# Fitting a nanobody to a KTSC domain

An exposed β-strand offers backbone hydrogen bonds to any loop that can lie against it, but that loop's side chains must also suit the surrounding surface. On this target, a KTSC domain-containing protein from Bacteroidota, that surface mixes acidic groups, arginines and small nonpolar patches.

Target sequence: MKNLLFILLFPLLSCQGQDCSKLPATFQSYDQAVELVRSSEFKIDETVNTSKSSWIRGAEYYSCDGITGFFILTTDKQDYIYRDMPVEIWDGFKNADSFGSYYNSHIKGKWLMEL

Starting nanobody: QVQLVESGGGLVQAGGSLRLSCAASGRTSLIRYIGWFRQAPGKEREIVGAIKWYSGKTYYADSVRGRVTISRDYAQNTVYLQMNSLKPEDTAVYYCAAILYTLGTTISDPSYYDYWGQGTQVTVSS

Computed backbone of the complex, before any changes:
Amino acid sequence: MKNLLFILLFPLLSCQGQDCSKLPATFQSYDQAVELVRSSEFKIDETVNTSKSSWIRGAEYYSCDGITGFFILTTDKQDYIYRDMPVEIWDGFKNADSFGSYYNSHIKGKWLMEL
Amino acid sequence: QVQLVESGGGLVQAGGSLRLSCAASGRTSLIRYIGWFRQAPGKEREIVGAIKWYSGKTYYADSVRGRVTISRDYAQNTVYLQMNSLKPEDTAVYYCAAILYTLGTTISDPSYYDYWGQGTQVTVSS
């Protein structure tokens, strides 16, 4: 009896410009999380100009469903990644007069990704 | 604080191929898109294509679709524009440019690109 083994290689790539469904439920490290999130496709993919900030060097938001998402904060020392952050908090951040003040008041101590 | 340097331009015969390079330096982790633009004499600068820096997803103008390929070497922070089946109409100065801030941008609109290279000339002879 001849055994025919079919290896099904499913391209788990994007669906209509969104492939955030390929992200794992948990991440092995913060560096991996940042890498995977930045390299994935999301419904909301926004990066704001942080040049007015004295310490925030980058601010990025990625949402798969348009309700909650990943927030990545870049400083001179490292990236910080947050998850399940409401889009309303991002909307407030991106329109804030001071990104640092908004972060301290509304984001700091909340949603930081846990491994 | 991103710097971009194009290379690989030159004279090529119609039907030939050429690969352009865009070397990025500085705070390259902030790059979100690299776009390739061209400007022929007497014409406005137009998009050729773009690549999303981290995902590698590509976008191409209809005028070049099927003849060009954009790729990235993550180790060297370099983006390539491979052009095949070149036509005299492809004669232009080619620029690479970077988007760092995606909010409210359109990748085909040069006004949204924050940093630009100096350009490299491509001349396609008949």
């Amino acid at each position: 009896m001849k055994n025919l083994l079919f290896i099904l290689l499913f391209p788990l790539l994007s669906c209509q410009g969104q492939d955030c469904s390929k992200l794992p439920a948990t991440f092995q490290s913060y560096d991996q999380a940042v890498e995977l999130v930045r390299s994935s496709e999301f419904k909301i993919d926004e990066t704001v100009n942080t040049s007015k900030s004295s310490w925030i060097r980058g601010a990025e938001y990625y949402s798969c469903d348009g309700i909650t998402g990943f927030f990545i904060l870049t400083t001179d020392k490292q990236d910080y990644i947050y998850r399940d952050m409401p889009v309303e908090i991002w909307d407030g951040f991106k329109n804030a007069d001071s990104f640092g003040s908004y972060y301290n008041s509304h984001i700091k101590g909340k949603w930081l990704m846990e491994l | 604080q991103v710097q971009l340097v194009e290379s690989g331009g030159g004279l090529v015969q119609a039907g030939g191929s050429l690969r352009l390079s865009c070397a990025a330096s500085g705070r390259t982790s902030l790059i979100r898109y690299i776009g390739w633009f061209r400007q022929a004499p007497g014409k406005e600068r137009e998009i050729v294509g773009a690549i999303k820096w981290y995902s590698g997803k590509t976008y191409y103008a209809d005028s070049v679709r099927g003849r060009v390929t954009i790729s990235r070497d993550y180790a060297q922070n370099t983006v390539y524009l491979q052009m095949n089946s070149l036509k005299p109409e492809d004669t232009a100065v080619y620029y690479c440019a970077a988007i760092l801030y995606t909010l409210g941008t359109t990748i085909s609109d040069p006004s949204y690109y924050d940093y630009w290279g100096q350009g490299t000339q491509v001349t396609v002879s008949s």

Numbering is sequential along each chain and follows no antibody scheme. Each variant is made from, and compared with, the incumbent, the best design so far. All structures and binding effects are computed estimates that experiments would have to confirm.

## The strand and its acidic flank

The first variant combines Y101H and L103A in the nanobody's CDR3 loop. Y101 rests against target V48 and N49, and L103 against target E46, V48 and K94. Predicted affinity decreases sharply. H101 keeps the tyrosine's partners, while A103 retains only a backbone hydrogen bond with target T47. Lost packing at 103 is a likely cause, although the histidine may contribute.

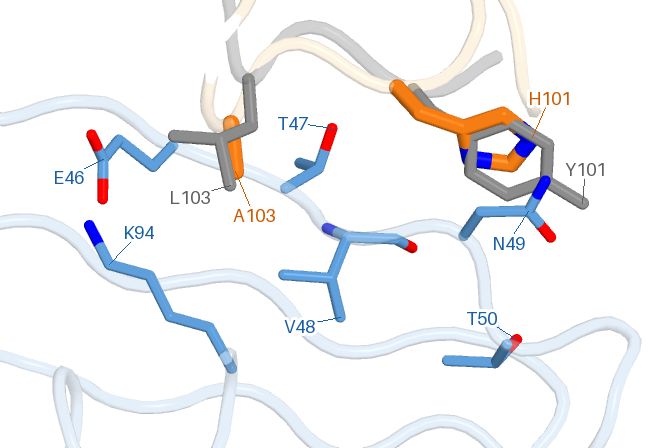
Y101H and L103A beside target E46, T47, V48, N49 and K94, with old side chains gray, new ones orange and target residues blue. The close-ups each come from a single predicted structure, whose polar contacts are dashed; a bond that most other predictions lack is treated as absent in the text.

In CDR2, Y54R and S55A replace a tyrosine lying against target R38 and a serine that touches target S39 and hydrogen-bonds to E41. The pair comes out far behind in the prediction, with no reliable binding geometry. Repulsion between arginines and loss of the serine hydroxyl are both plausible causes.

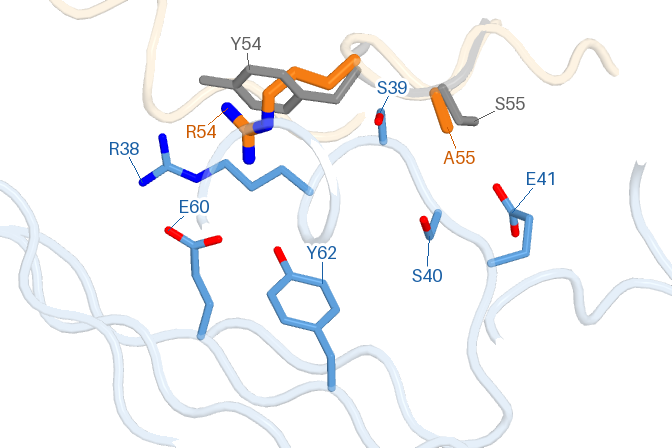
Y54R and S55A laid onto the earlier design's pose, near target R38, S39 and E41.

T102D alters a CDR3 threonine that hydrogen-bonds to the backbone of target T47 through both main chain and side chain. The mutation is expected to reduce affinity. D102 keeps the backbone pairing but sits near target D45, and binder L103 loses its bond to T47 and its contact with K94. Repulsion between the carboxylates probably unsettles the loop.

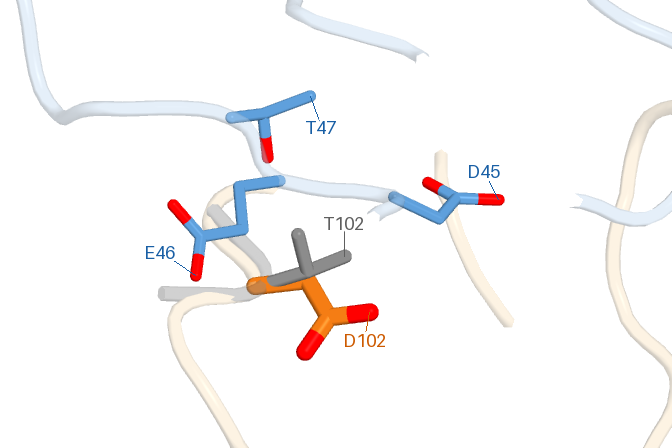
T102D beside target D45, E46 and T47.

K52H removes the CDR2 lysine that forms salt bridges with target E41 and D45. Predicted affinity decreases. The histidine only grazes target R38 and D45, and binder S55 loses its hydrogen bond to E41. A shorter, mostly neutral side chain seems a poor match for this acidic patch.

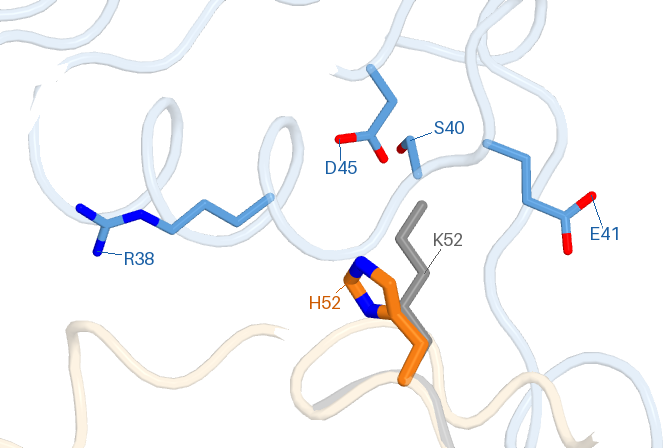
K52H among target R38, S40, E41 and D45.

## CDR3 and the rim of the site

L100F enlarges a CDR3 residue that only brushes target T47. This variant comes out ahead in the prediction and becomes the incumbent. F100 has equally little contact, but neighbouring Y101 now also lies against T47, so the ring may act indirectly by shaping the loop.

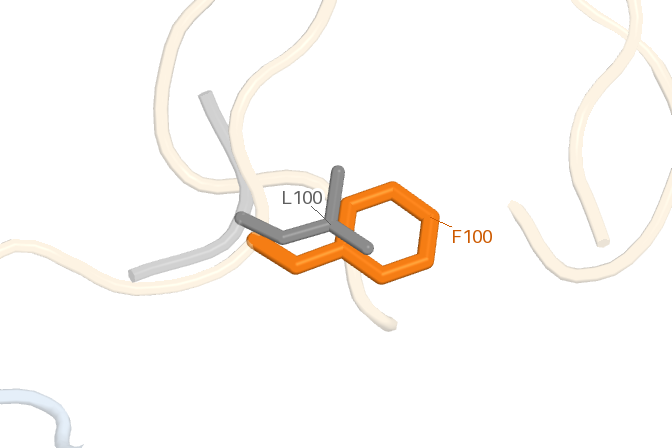
L100F, with no target residue close enough to be drawn.

With F100 carried forward, G56N and T102I change a CDR2 glycine at the fringe of target Q16 and the threonine bonded to target T47. A large decrease in predicted affinity follows, and the nanobody cannot be placed with confidence. Isoleucine keeps threonine's branching but lacks its hydroxyl, which may matter, though the mutations' effects are not separated.

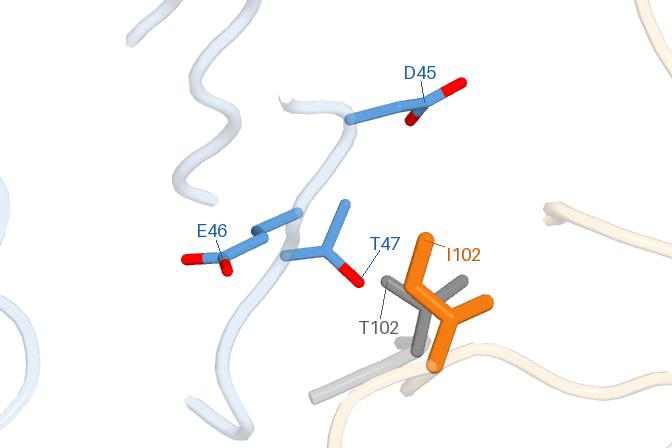
T102I beside target D45, E46 and T47.

The next variant pairs T58S, at a position without lasting target contact, with Y101E, which removes the ring covering target T47, V48 and N49. It is expected to reduce affinity greatly. S58 stays uninvolved, and E101 retains only N49. The likelier culprit is the glutamate, since a carboxylate substitutes poorly for an aromatic face over valine.

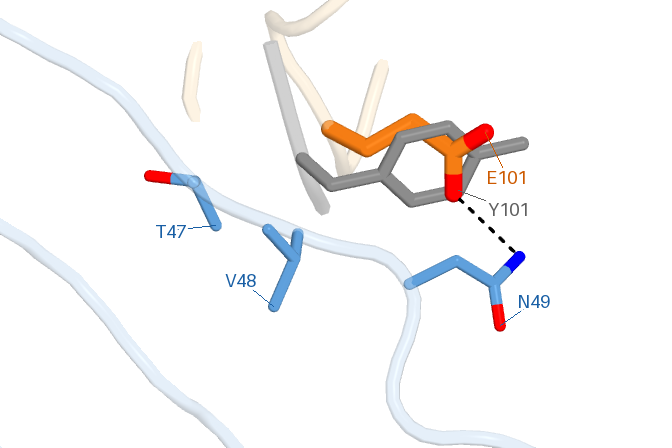
Y101E beside target T47, V48 and N49.

## CDR1 among mixed charges

R32Q neutralizes an arginine that contacts and hydrogen-bonds to target T47 and forms a salt bridge with E60, but also lies near the target's positive R38. Predicted affinity is essentially unchanged, and the incumbent stays. Q32 keeps the T47 contacts without the salt bridge, while binder K52 and S55 lose their bonds to target E41. Relief of repulsion may offset these losses.

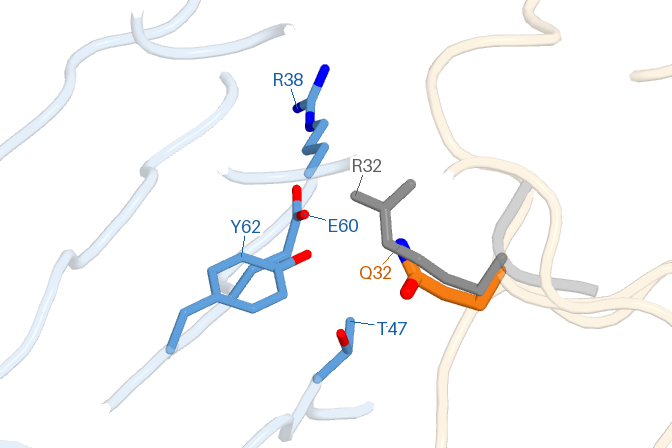
R32Q among target R38, T47, E60 and Y62.

R27G and S29D come together. Binder R27 pairs with target D76 and bonds to the backbone of T75, close to target R57, while S29 skims target R38. In the prediction, the variant falls far behind. G27 holds no steady contact and D29 hardly reaches R38, suggesting that nothing replaces the arginine's interactions.

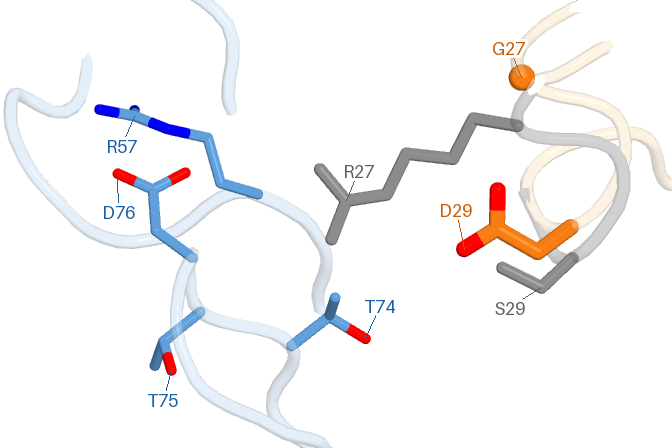
R27G and S29D, with target R57, T74, T75 and D76.

## Around target R38 and T47

Y54R now appears alone, replacing a tyrosine that in this incumbent both leans on and hydrogen-bonds to target R38. Predicted affinity decreases steeply, and no dependable pose emerges. The mutation is thus damaging in the model even without S55A, probably because it trades a ring suited to arginine's guanidinium group for a repelling charge.

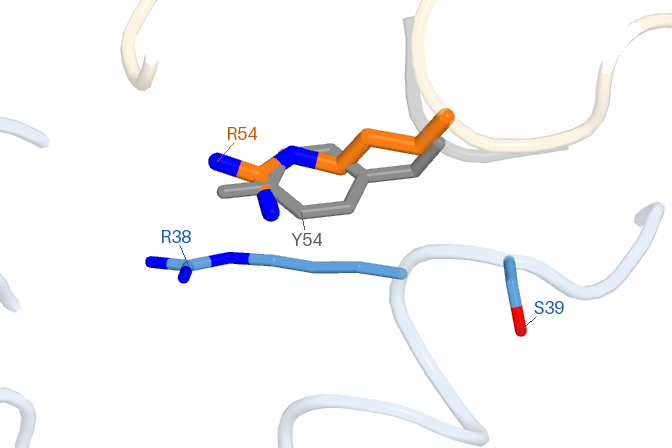
Y54R beside target R38 and S39.

Y54V and G56K change the same tyrosine on target R38 and the glycine near target Q16. They are expected to reduce affinity substantially, and the binding geometry is uncertain. Valine's lack of both ring and hydroxyl could explain this, but the added lysine may share the blame.

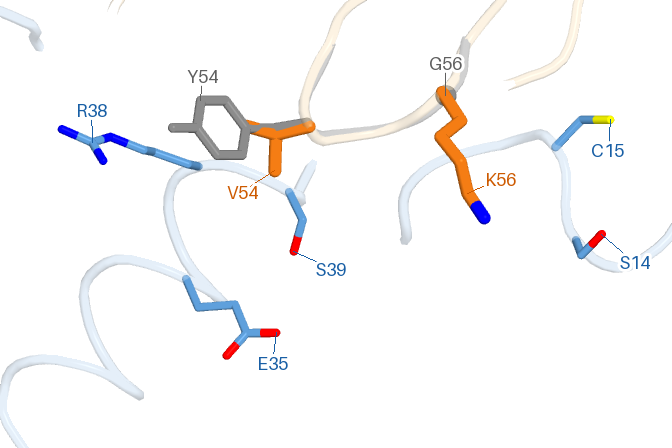
Y54V and G56K laid onto the earlier design's pose, near target C15, E35, R38 and S39.

R32Y and Y101E replace the arginine contacting target T47 and E60 and the tyrosine spanning target T47 to N49. This variant also comes out far behind in the prediction, without a trustworthy pose. Y101E has already appeared in a poorly performing pair, so little can be concluded about tyrosine at 32.

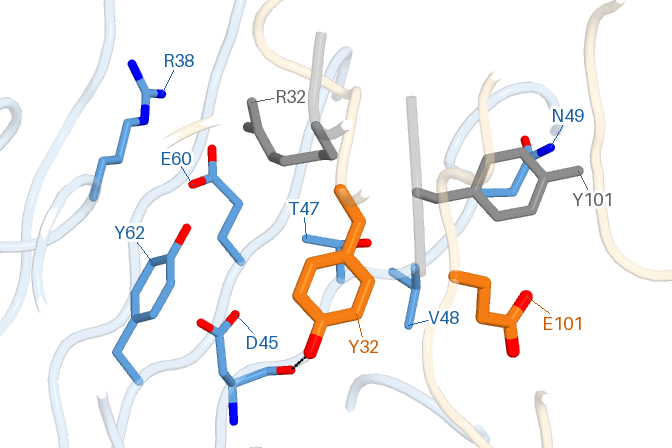
R32Y and Y101E among target R38, T47, V48, N49 and E60.

G56S and T102I revisit the glycine near target Q16 and the threonine bonded to target T47. The decrease in predicted affinity is large, and the model settles on no clear arrangement. Both variants containing I102 fare badly, pointing toward the lost hydroxyl, although both also alter position 56.

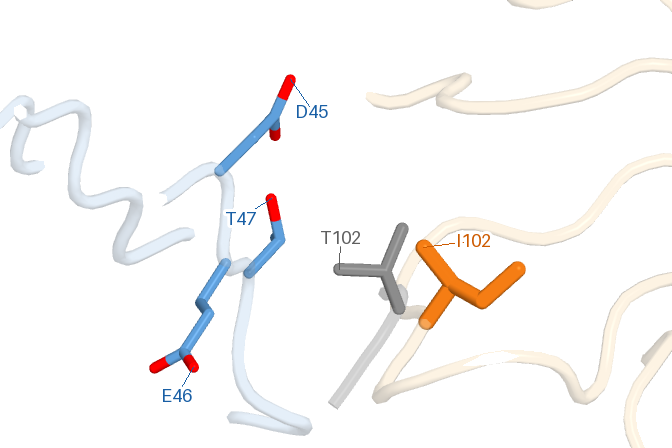
T102I laid onto the earlier design's pose, beside target D45, E46 and T47.

## The outer contacts of the loops

S55T and L103I introduce β-branched side chains. In the incumbent, S55 contacts target S39, hydrogen-bonds to E41 and pairs with the backbone of G17, while L103 lies against target E46, T47, V48 and K94. Predicted affinity increases, and both mutations are carried forward. I103 preserves leucine's contacts, and T55 adds packing against G17, although both it and K52 give up their bonds to E41. A closer fit or stiffer loops may be responsible, but neither mutation can be credited alone.

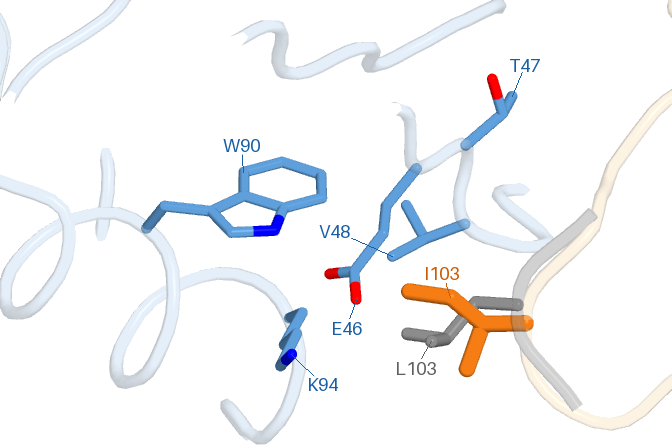
L103I among target E46, T47, V48, W90 and K94.

R32K and G56F change the arginine that contacts target T47 and E60 near R38, and a glycine now without steady target contact. The combination is expected to enhance affinity and becomes the incumbent. K32 keeps the T47 packing and E60 salt bridge, bonds to target Y62 and no longer crowds R38. F56 settles against target Q16. Elsewhere, binder L30 meets target R57, framework Y74 bonds to target E35, and T55 gains packing against E41 while losing its backbone bond to G17. Reduced repulsion and added packing could each contribute.

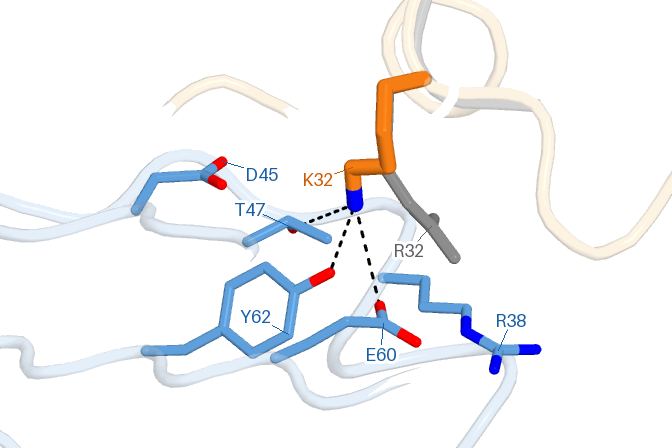
R32K among target R38, D45, T47, E60 and Y62.

## The whole interface

The best design carries R32K, S55T, G56F, L100F and L103I. It comes out far ahead of the starting nanobody in the prediction, with a confidently modelled interface.

Final sequence: QVQLVESGGGLVQAGGSLRLSCAASGRTSLIKYIGWFRQAPGKEREIVGAIKWYTFKTYYADSVRGRVTISRDYAQNTVYLQMNSLKPEDTAVYYCAAIFYTIGTTISDPSYYDYWGQGTQVTVSS

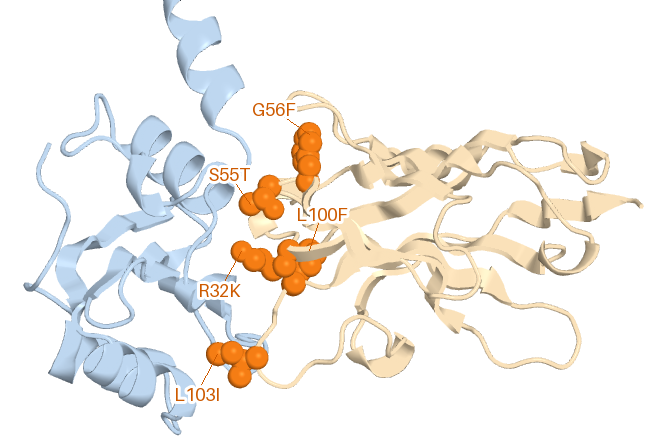
The final complex, with the target pale blue, the binder pale orange and side chains that differ from the start as orange spheres.

The predictions favor a CDR3 that pairs with the backbone of target T47, using threonine at 102, tyrosine at 101 over target V48 and N49, and a bulky aliphatic residue at 103 reaching target K94. Phenylalanine at 100 appears to support this arrangement.

Around that core, they favor binder K52 facing target D45, Y54 against target R38, and R27 paired with target D76. Bonds to target E41 seem more expendable. Position 32 tolerates neutral glutamine, while lysine there is favored together with phenylalanine at 56, as is threonine at 55 together with isoleucine at 103.

The changes to avoid are a positive charge at 54, a negative charge at 102 and histidine at 52. Paired mutations also argue, less directly, against giving up the arginine at 27, the tyrosine at 101, the hydroxyl at 102 or the bulk at 103.